# Side-chain replacements in a minibinder against a putative pterin-4-alpha-carbinolamine dehydratase

The target was a putative pterin-4-alpha-carbinolamine dehydratase from Flavobacteriales.

Target sequence: MNRLLSEEEVNQELKKISSSWNIKSKFLERQFVFKNFNDAFNFMKLVSVKCEDLNHHPKWTNVYNKVSVELYTHDLDGLTKKDFELCSFMDETFDKN

Starting binder sequence: MIRLALSDDRYDVYSLVARKDDEDVLFLVIYDKKTGMYPKPAYYPKDADPKEAAKDALARYLQ

Backbone model:
């Protein structure tokens, strides 16, 4: 069901998420910066709902008002649609209209 | 964009348009302020009215 994306598929998925995501050493990464700790923590709490629903979880670190995220599918040693689905969810959770 | 679609003394219901299985959906998240817990989310068509979806989601959760 979940499978590795080809280089072309990764390029297509990148067009669908924020330009603030970068690929580094096989994983997707982005840092989110908030006004204060409460906002950063609330972001993580809301994203965690999607993580559990998708059964897919990031490597992430919260330092005060910053959340640094790395997404990677360890079992398949690469990127999958689940990684990009989480990217998109985090983008939508963070974005203000 | 995440929005607070419904709120009462115990529950907040947030909505956002999100991706699920290659389509956009309206993703509803119920927050139980008494327990600090998030029940399972609910999904609706992306063009559903967030307030009406939130009322429906909360009603289904409370059955």
């Amino acid at each position: 069901m979940n499978r590795l994306l080809s280089e072309e598929e990764v390029n297509q998925e990148l067009k669908k998420i924020s330009s603030s995501w970068n690929i580094k050493s096989k994983f997707l990464e982005r840092q989110f910066v908030f006004k204060n700790f409460n906002d950063a923590f609330n972001f993580m709490k809301l994203v965690s709902v999607k993580c559990e629903d998708l059964n897919h979880h990031p490597k992430w670190t919260n330092v005060y008002n910053k959340v640094s995220v790395e997404l990677y599918t360890h079992d398949l040693d690469g990127l999958t649609k689940k990684d990009f689905e989480l990217c998109s969810f985090m983008d939508e959770t963070f974005d203000k209209n | 964009m995440i929005r607070l679609a419904l709120s009462d003394d115990r529950y907040d219901v947030y909505s956002l348009v999100a991706r699920k299985d290659d389509e956009d959906v309206l993703f509803l998240v119920i927050y139980d302020k008494k327990t600090g817990m998030y029940p399972k989310p609910a999904y609706y068509p992306k063009d559903a009215d967030p307030k009406e979806a939130a009322k429906d989601a909360l009603a289904r959760y409370l059955q």

Every structure and binding outcome described here was predicted by computation rather than measured.

## Trial 1: F27→W

The replacement F27→W, in the binder's third strand, was predicted to be tolerated. Phenylalanine lay against target K50 and F89. The larger tryptophan kept F89 and traded K50 for target L46 and V49, while binder R19 lost contact with target S88, and binder V29 with target V49. These gains and losses may have cancelled out. The starting design remained the reference, the best design so far and the basis for the next trial.

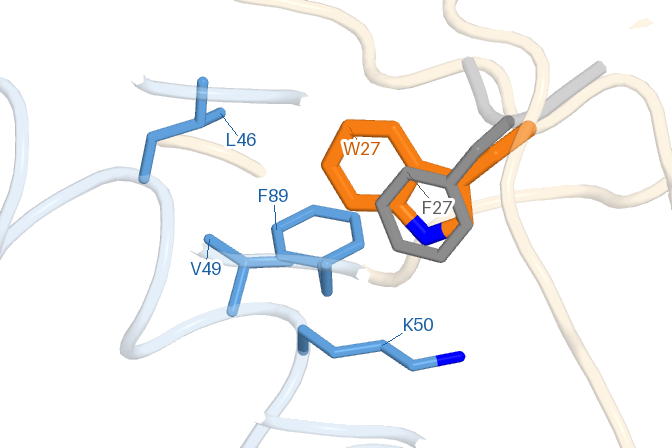
F27→W with target L46, V49, K50 and F89, showing the old side chain in gray, the new one in orange and target residues in blue. Dashes in these pictures mark polar contacts in a single prediction; only those that persist from model to model count as bonds in the text.

## Trial 2: K55→E

K55→E, in the binder's first helix, was predicted to leave binding about the same. Neither side chain made a lasting contact with the target, which probably explains why a full charge reversal mattered so little. The reference kept K55.

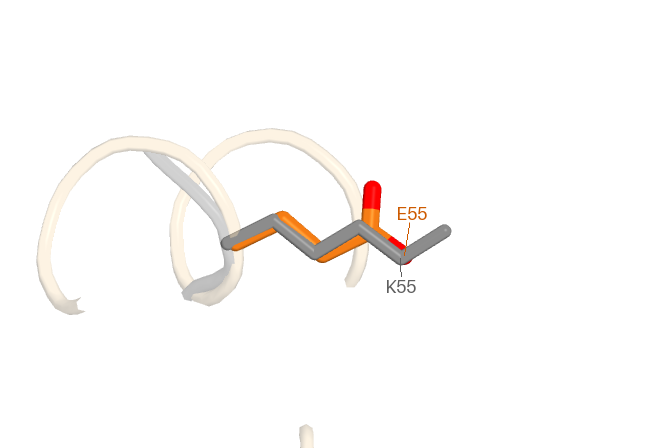
K55→E, with no target residue near enough to be shown.

## Trial 3: F27→I

F27→I was predicted to be severely damaging. Phenylalanine had rested against target K50 and F89, but with isoleucine the binder could not be placed reliably, so there were no new contacts to interpret. Since tryptophan was tolerated, this strand position appeared to need a broad aromatic ring, and hydrophobicity alone seemed insufficient. F27 stayed.

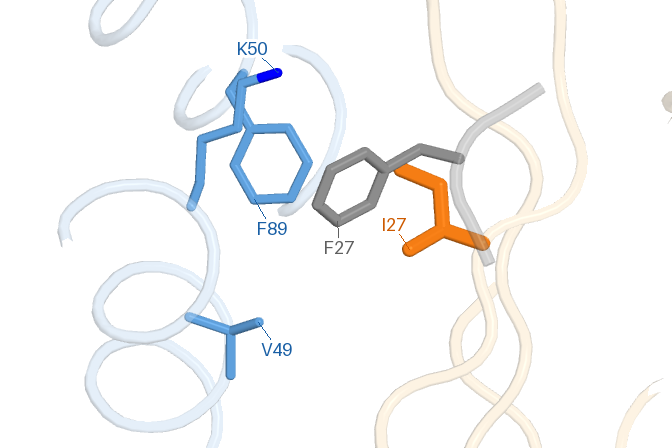
F27→I beside target V49, K50 and F89.

## Trial 4: K20→H

In the binder's second strand, K20→H was predicted to be tolerated. Lysine only grazed target K50 and E85, whereas histidine, whose ring can both donate and accept hydrogen bonds, bonded to both. The new bonds brought no clear benefit, perhaps because they replaced similar bonds to water. The reference was unchanged.

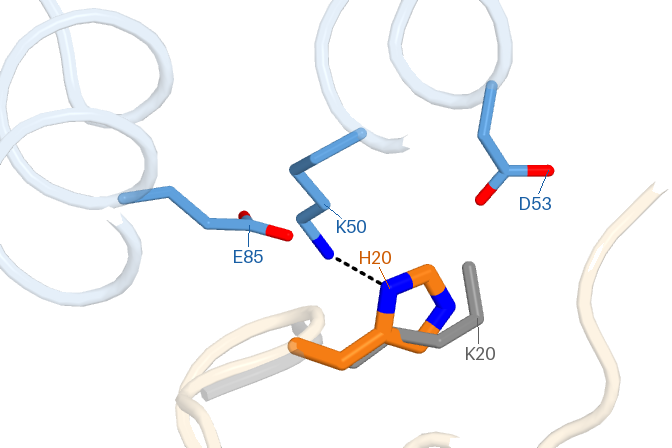
K20→H with target K50, D53 and E85.

## Trial 5: V17→R

V17→R, also in the second strand, was predicted to strengthen binding. The short valine scarcely reached target E92, while arginine lay against that helical residue and formed a salt bridge with it. Elsewhere, binder Y43 gained a hydrogen bond to target K50, and binder R19 lost contact with target S88. Pairing a long, positive side chain with the glutamate was the likeliest source of the gain. This variant became the reference.

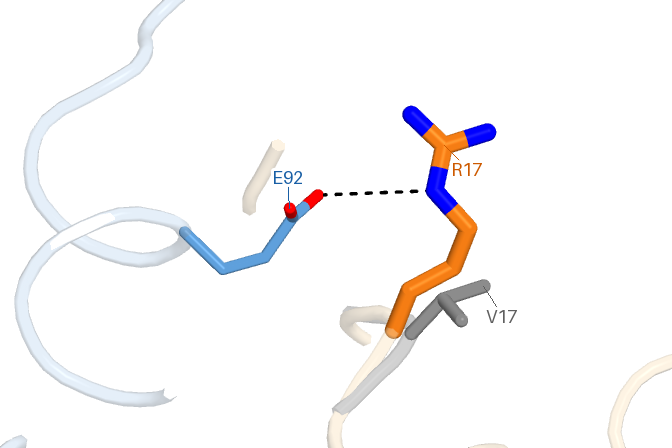
V17→R next to target E92.

## Trial 6: L16→Q

At the neighbouring strand position, L16→Q was predicted to be advantageous. Leucine had contacted target F89, E92 and T93. Glutamine gave up F89, kept the other two and added a hydrogen bond to T93, while binder M1 lost contact with target N97. An amide probably suited the polar E92 and T93 better than a hydrocarbon did. The new reference carried L16→Q + V17→R.

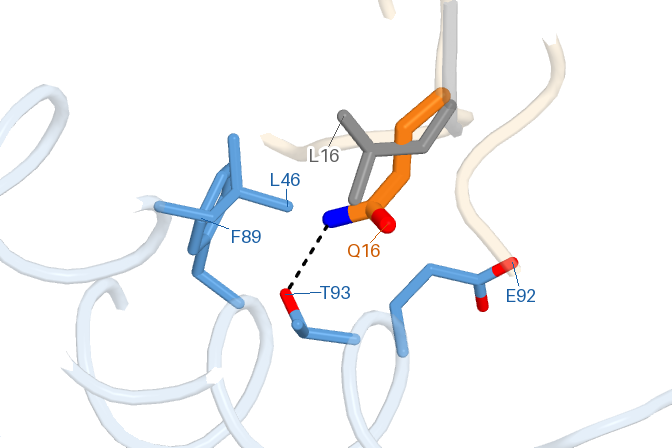
L16→Q among target L46, F89, E92 and T93.

## Trial 7: K20→V

K20→V was predicted to weaken binding greatly. Like lysine, valine only brushed target K50 and E85, but its neighbours lost backbone hydrogen bonds: binder R19 with target K50, and binder D21 with target E85. D21 also no longer sat close to the negative charge of E85, binder D22 gained a salt bridge with target K16, and binder F27 gained contact with target K50, yet none of this compensated.

The β-branched valine may have disturbed a local backbone arrangement that lysine and histidine both allowed. The reference retained K20.

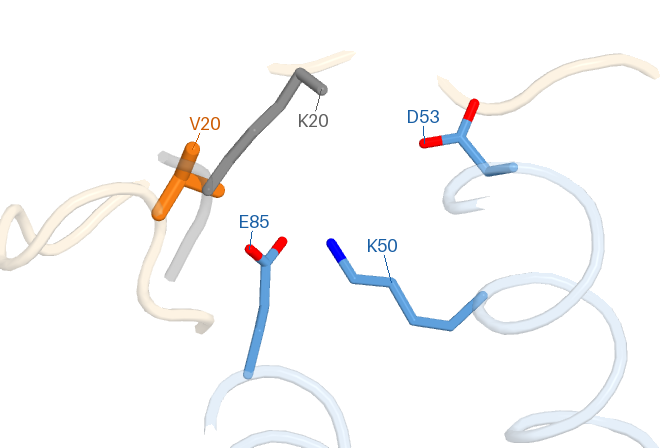
K20→V with target K50, D53 and E85.

## Trial 8: R19→Y

R19→Y, in the second strand, was predicted to be highly damaging. Arginine had a backbone hydrogen bond with target K50 and sat near the positive charge of target K16. Tyrosine kept the bond, removed that like-charge pairing and leaned against target S88, and binder K20 gained a salt bridge with target D53. These seemingly helpful changes did not explain the result. R19 was kept.

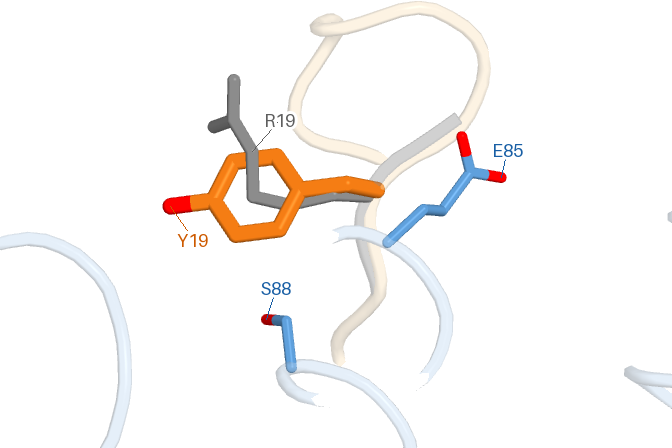
R19→Y near target E85 and S88.

## Trial 9: D21→N

In the loop after the second strand, D21→N was predicted to weaken binding. Both residues made a backbone hydrogen bond with target E85, and the neutral asparagine removed a possible repulsion from that glutamate. Binder M1 also regained contact with target N97. The contacts gave no reason for the loss, although aspartate may have helped to shape the loop. The replacement was not carried forward.

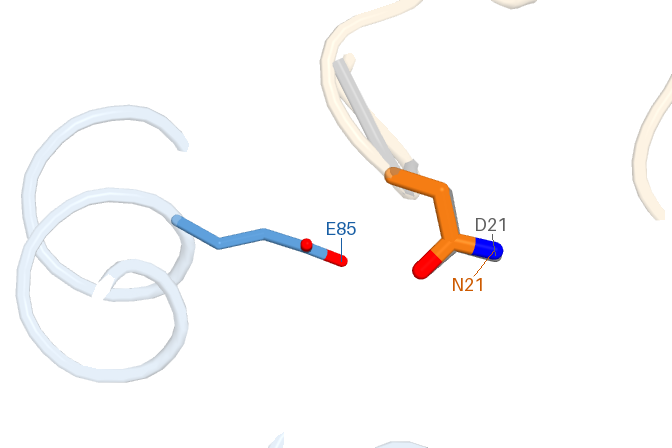
D21→N beside target E85.

## Trial 10: R19→Q

With R19→Q, binding was predicted to weaken sharply. Glutamine preserved the backbone hydrogen bond with target K50 and, like tyrosine, removed the positive charge near target K16. Two quite different neutral residues had now fared poorly, suggesting that arginine contributed through its charge or the binder's own structure in a way the contacts did not reveal. The reference stood.

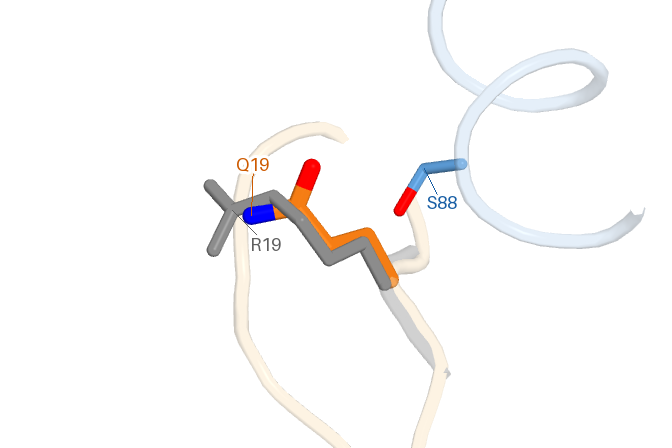
R19→Q near target S88.

## Trial 11: A18→Q

A18→Q, in the second strand, was predicted to be severely damaging. Alanine's methyl group had sat against the ring of target F89, and the glutamine variant yielded no dependable model of the complex. A plausible reading is that the strand ran too close to the target helix here to admit a longer, polar side chain. A18 remained.

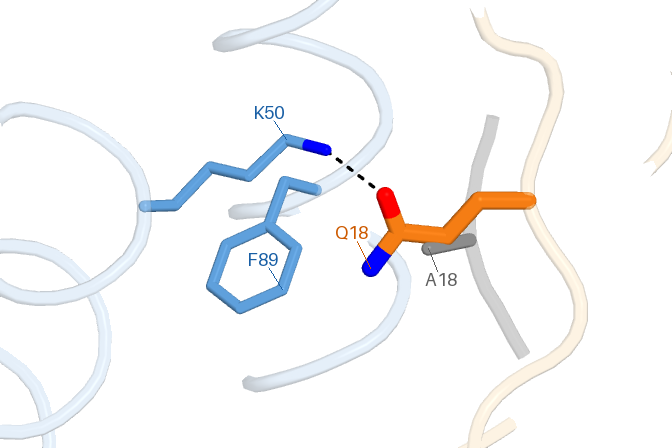
A18→Q with target K50 and F89.

## Trial 12: K40→L

The loop replacement K40→L was predicted to weaken binding substantially. Lysine had made only marginal contact with target D53, and leucine made no persistent target contact at all. At the binder's N terminus, M1 lost its backbone hydrogen bonding with target E92, and I2 lost contact with target L46. Attraction between the lysine and D53 may have helped to orient the whole binder, although that link was uncertain. K40 was retained.

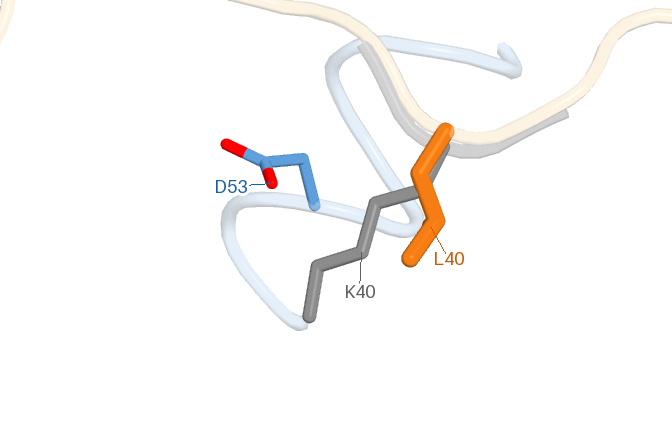
K40→L near target D53.

## Trial 13: M1→R

At the binder's N terminus, M1→R was predicted to be damaging. Arginine kept methionine's backbone hydrogen bonding with target E92 and its contact with target K96, and it also reached target N97. The added contact did not account for a loss, though a positive charge beside K96 might have been unfavorable. The reference kept M1.

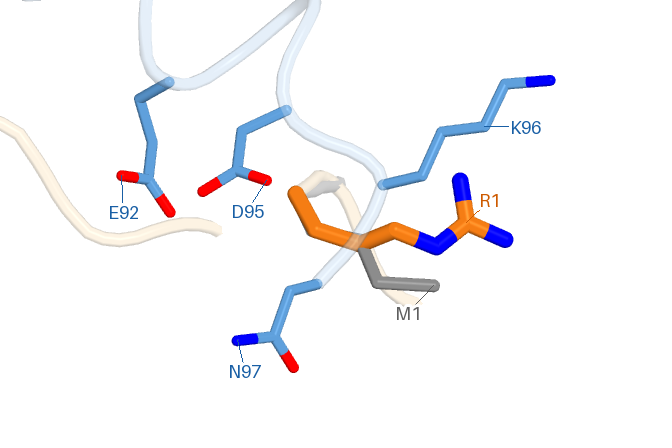
M1→R with target E92, D95, K96 and N97.

## Trial 14: R17→V

R17→V, which restored the starting residue, was predicted to weaken binding greatly. The salt bridge with target E92 disappeared, leaving valine at the very edge of contact, and binder Q16 no longer nestled against target T93. Arginine may therefore have both engaged the glutamate and helped to seat its neighbour on the target helix. R17 stayed in the reference.

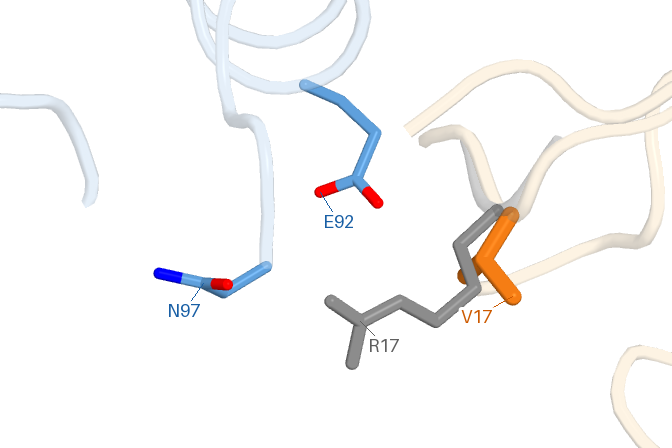
R17→V with target E92 and N97.

## Trial 15: D21→L

D21→L was predicted to be highly damaging. Leucine removed the negative charge near target E85, but it also lost the backbone hydrogen bond and merely skimmed that residue. Asparagine had kept the bond and cost less. Together, these variants suggested that the loop was best shaped by a small polar residue, preferably aspartate. The reference did not change.

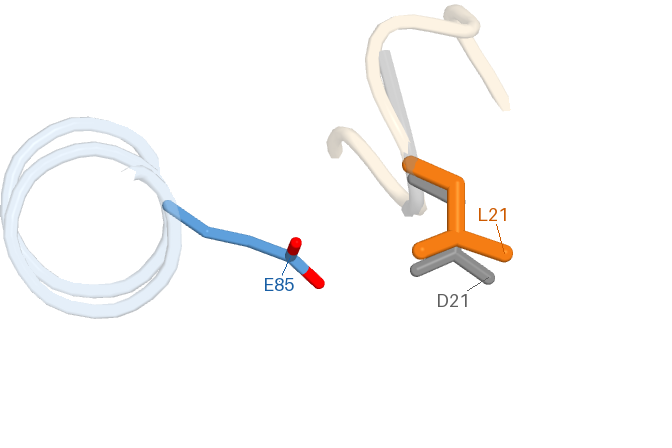
D21→L beside target E85.

## Trial 16: R17→N

R17→N was predicted to weaken binding. Asparagine still lay against target E92, but its neutral amide could not form arginine's salt bridge. Simply touching the glutamate thus appeared to be worth less than pairing with its charge. Arginine was retained.

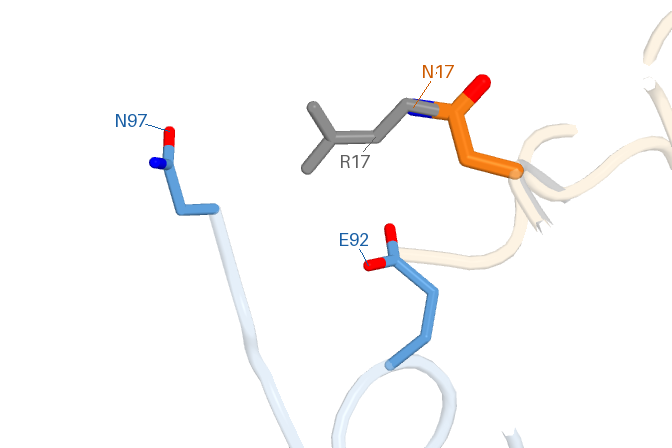
R17→N with target E92 and N97.

## Trial 17: R17→D

For R17→D, binding was predicted to weaken sharply. Aspartate stayed in contact with target E92 but replaced the salt bridge with two negative charges side by side, and renewed contact between binder M1 and target N97 did not offset this. Because the similarly sized asparagine had done less harm, repulsion was the likely extra cost. The reference again kept R17.

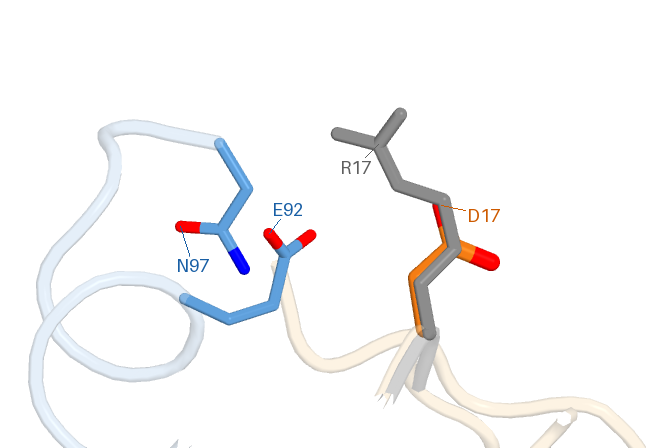
R17→D with target E92 and N97.

## Trial 18: P39→A

P39→A, in the loop after the binder's fourth strand, was predicted to be advantageous. Proline and alanine both made only glancing contact with target V49, and binder V29 lost its contact with that residue, so the contacts did not explain the gain. Removing proline's backbone constraint may have let the loop settle more comfortably. This variant became the reference.

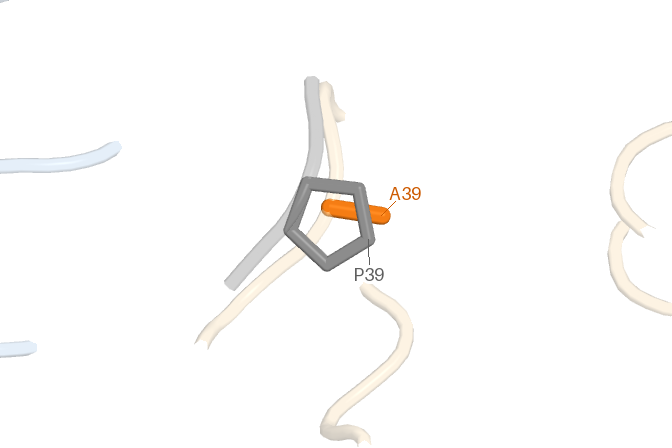
P39→A, with no target residue near enough to be shown.

## The best design

The best design overall carried L16→Q + V17→R + P39→A. Together these replacements were predicted to strengthen binding greatly relative to the start, and the interface was modelled with confidence.

Final binder sequence: MIRLALSDDRYDVYSQRARKDDEDVLFLVIYDKKTGMYAKPAYYPKDADPKEAAKDALARYLQ

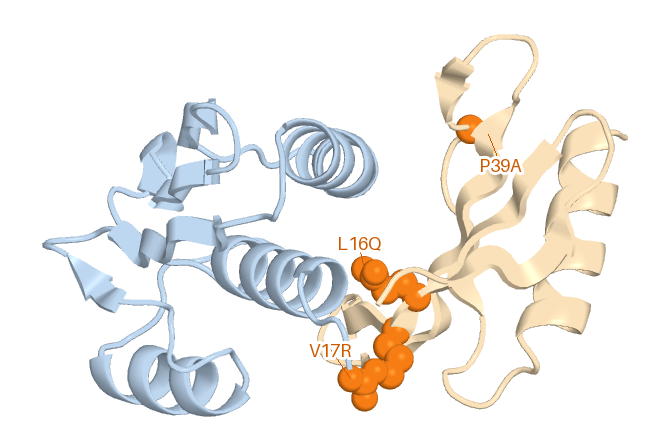
The whole final complex, with the target in pale blue, the binder in pale orange and the side chains changed by L16→Q + V17→R + P39→A as orange spheres.

## What this target wants from a binder

The predictions favored a binder whose second strand matched the target's helical surface residue by residue. That meant glutamine at binder position 16 to hydrogen-bond with target T93, a long positive side chain at 17 to pair with target E92, and the small alanine at 18 against target F89. An aromatic ring at binder position 27 also met F89.

Around this core, binder I2 met target L46, Y38 met target K45 and V49, and P41 met target V49 and D53. Binder Y43 hydrogen-bonded to target K50 and D53, and binder D22 formed a salt bridge with target K81. These positions were not varied, so their preferences remained untested.

Backbone hydrogen bonds linked binder M1, R19 and D21 to target E92, K50 and E85 respectively, and the predictions favored keeping all three residues. They also favored lysine or histidine at binder position 20, alanine over proline at 39, and lysine over leucine at 40.

The predictions argued against a short neutral or acidic residue at binder position 17, a longer polar one at 18, and branched aliphatic side chains at 20, 21, 27 and 40. They also argued against replacing binder R19 or D21 merely because each sat near a like charge, since every such replacement tried was predicted to weaken binding.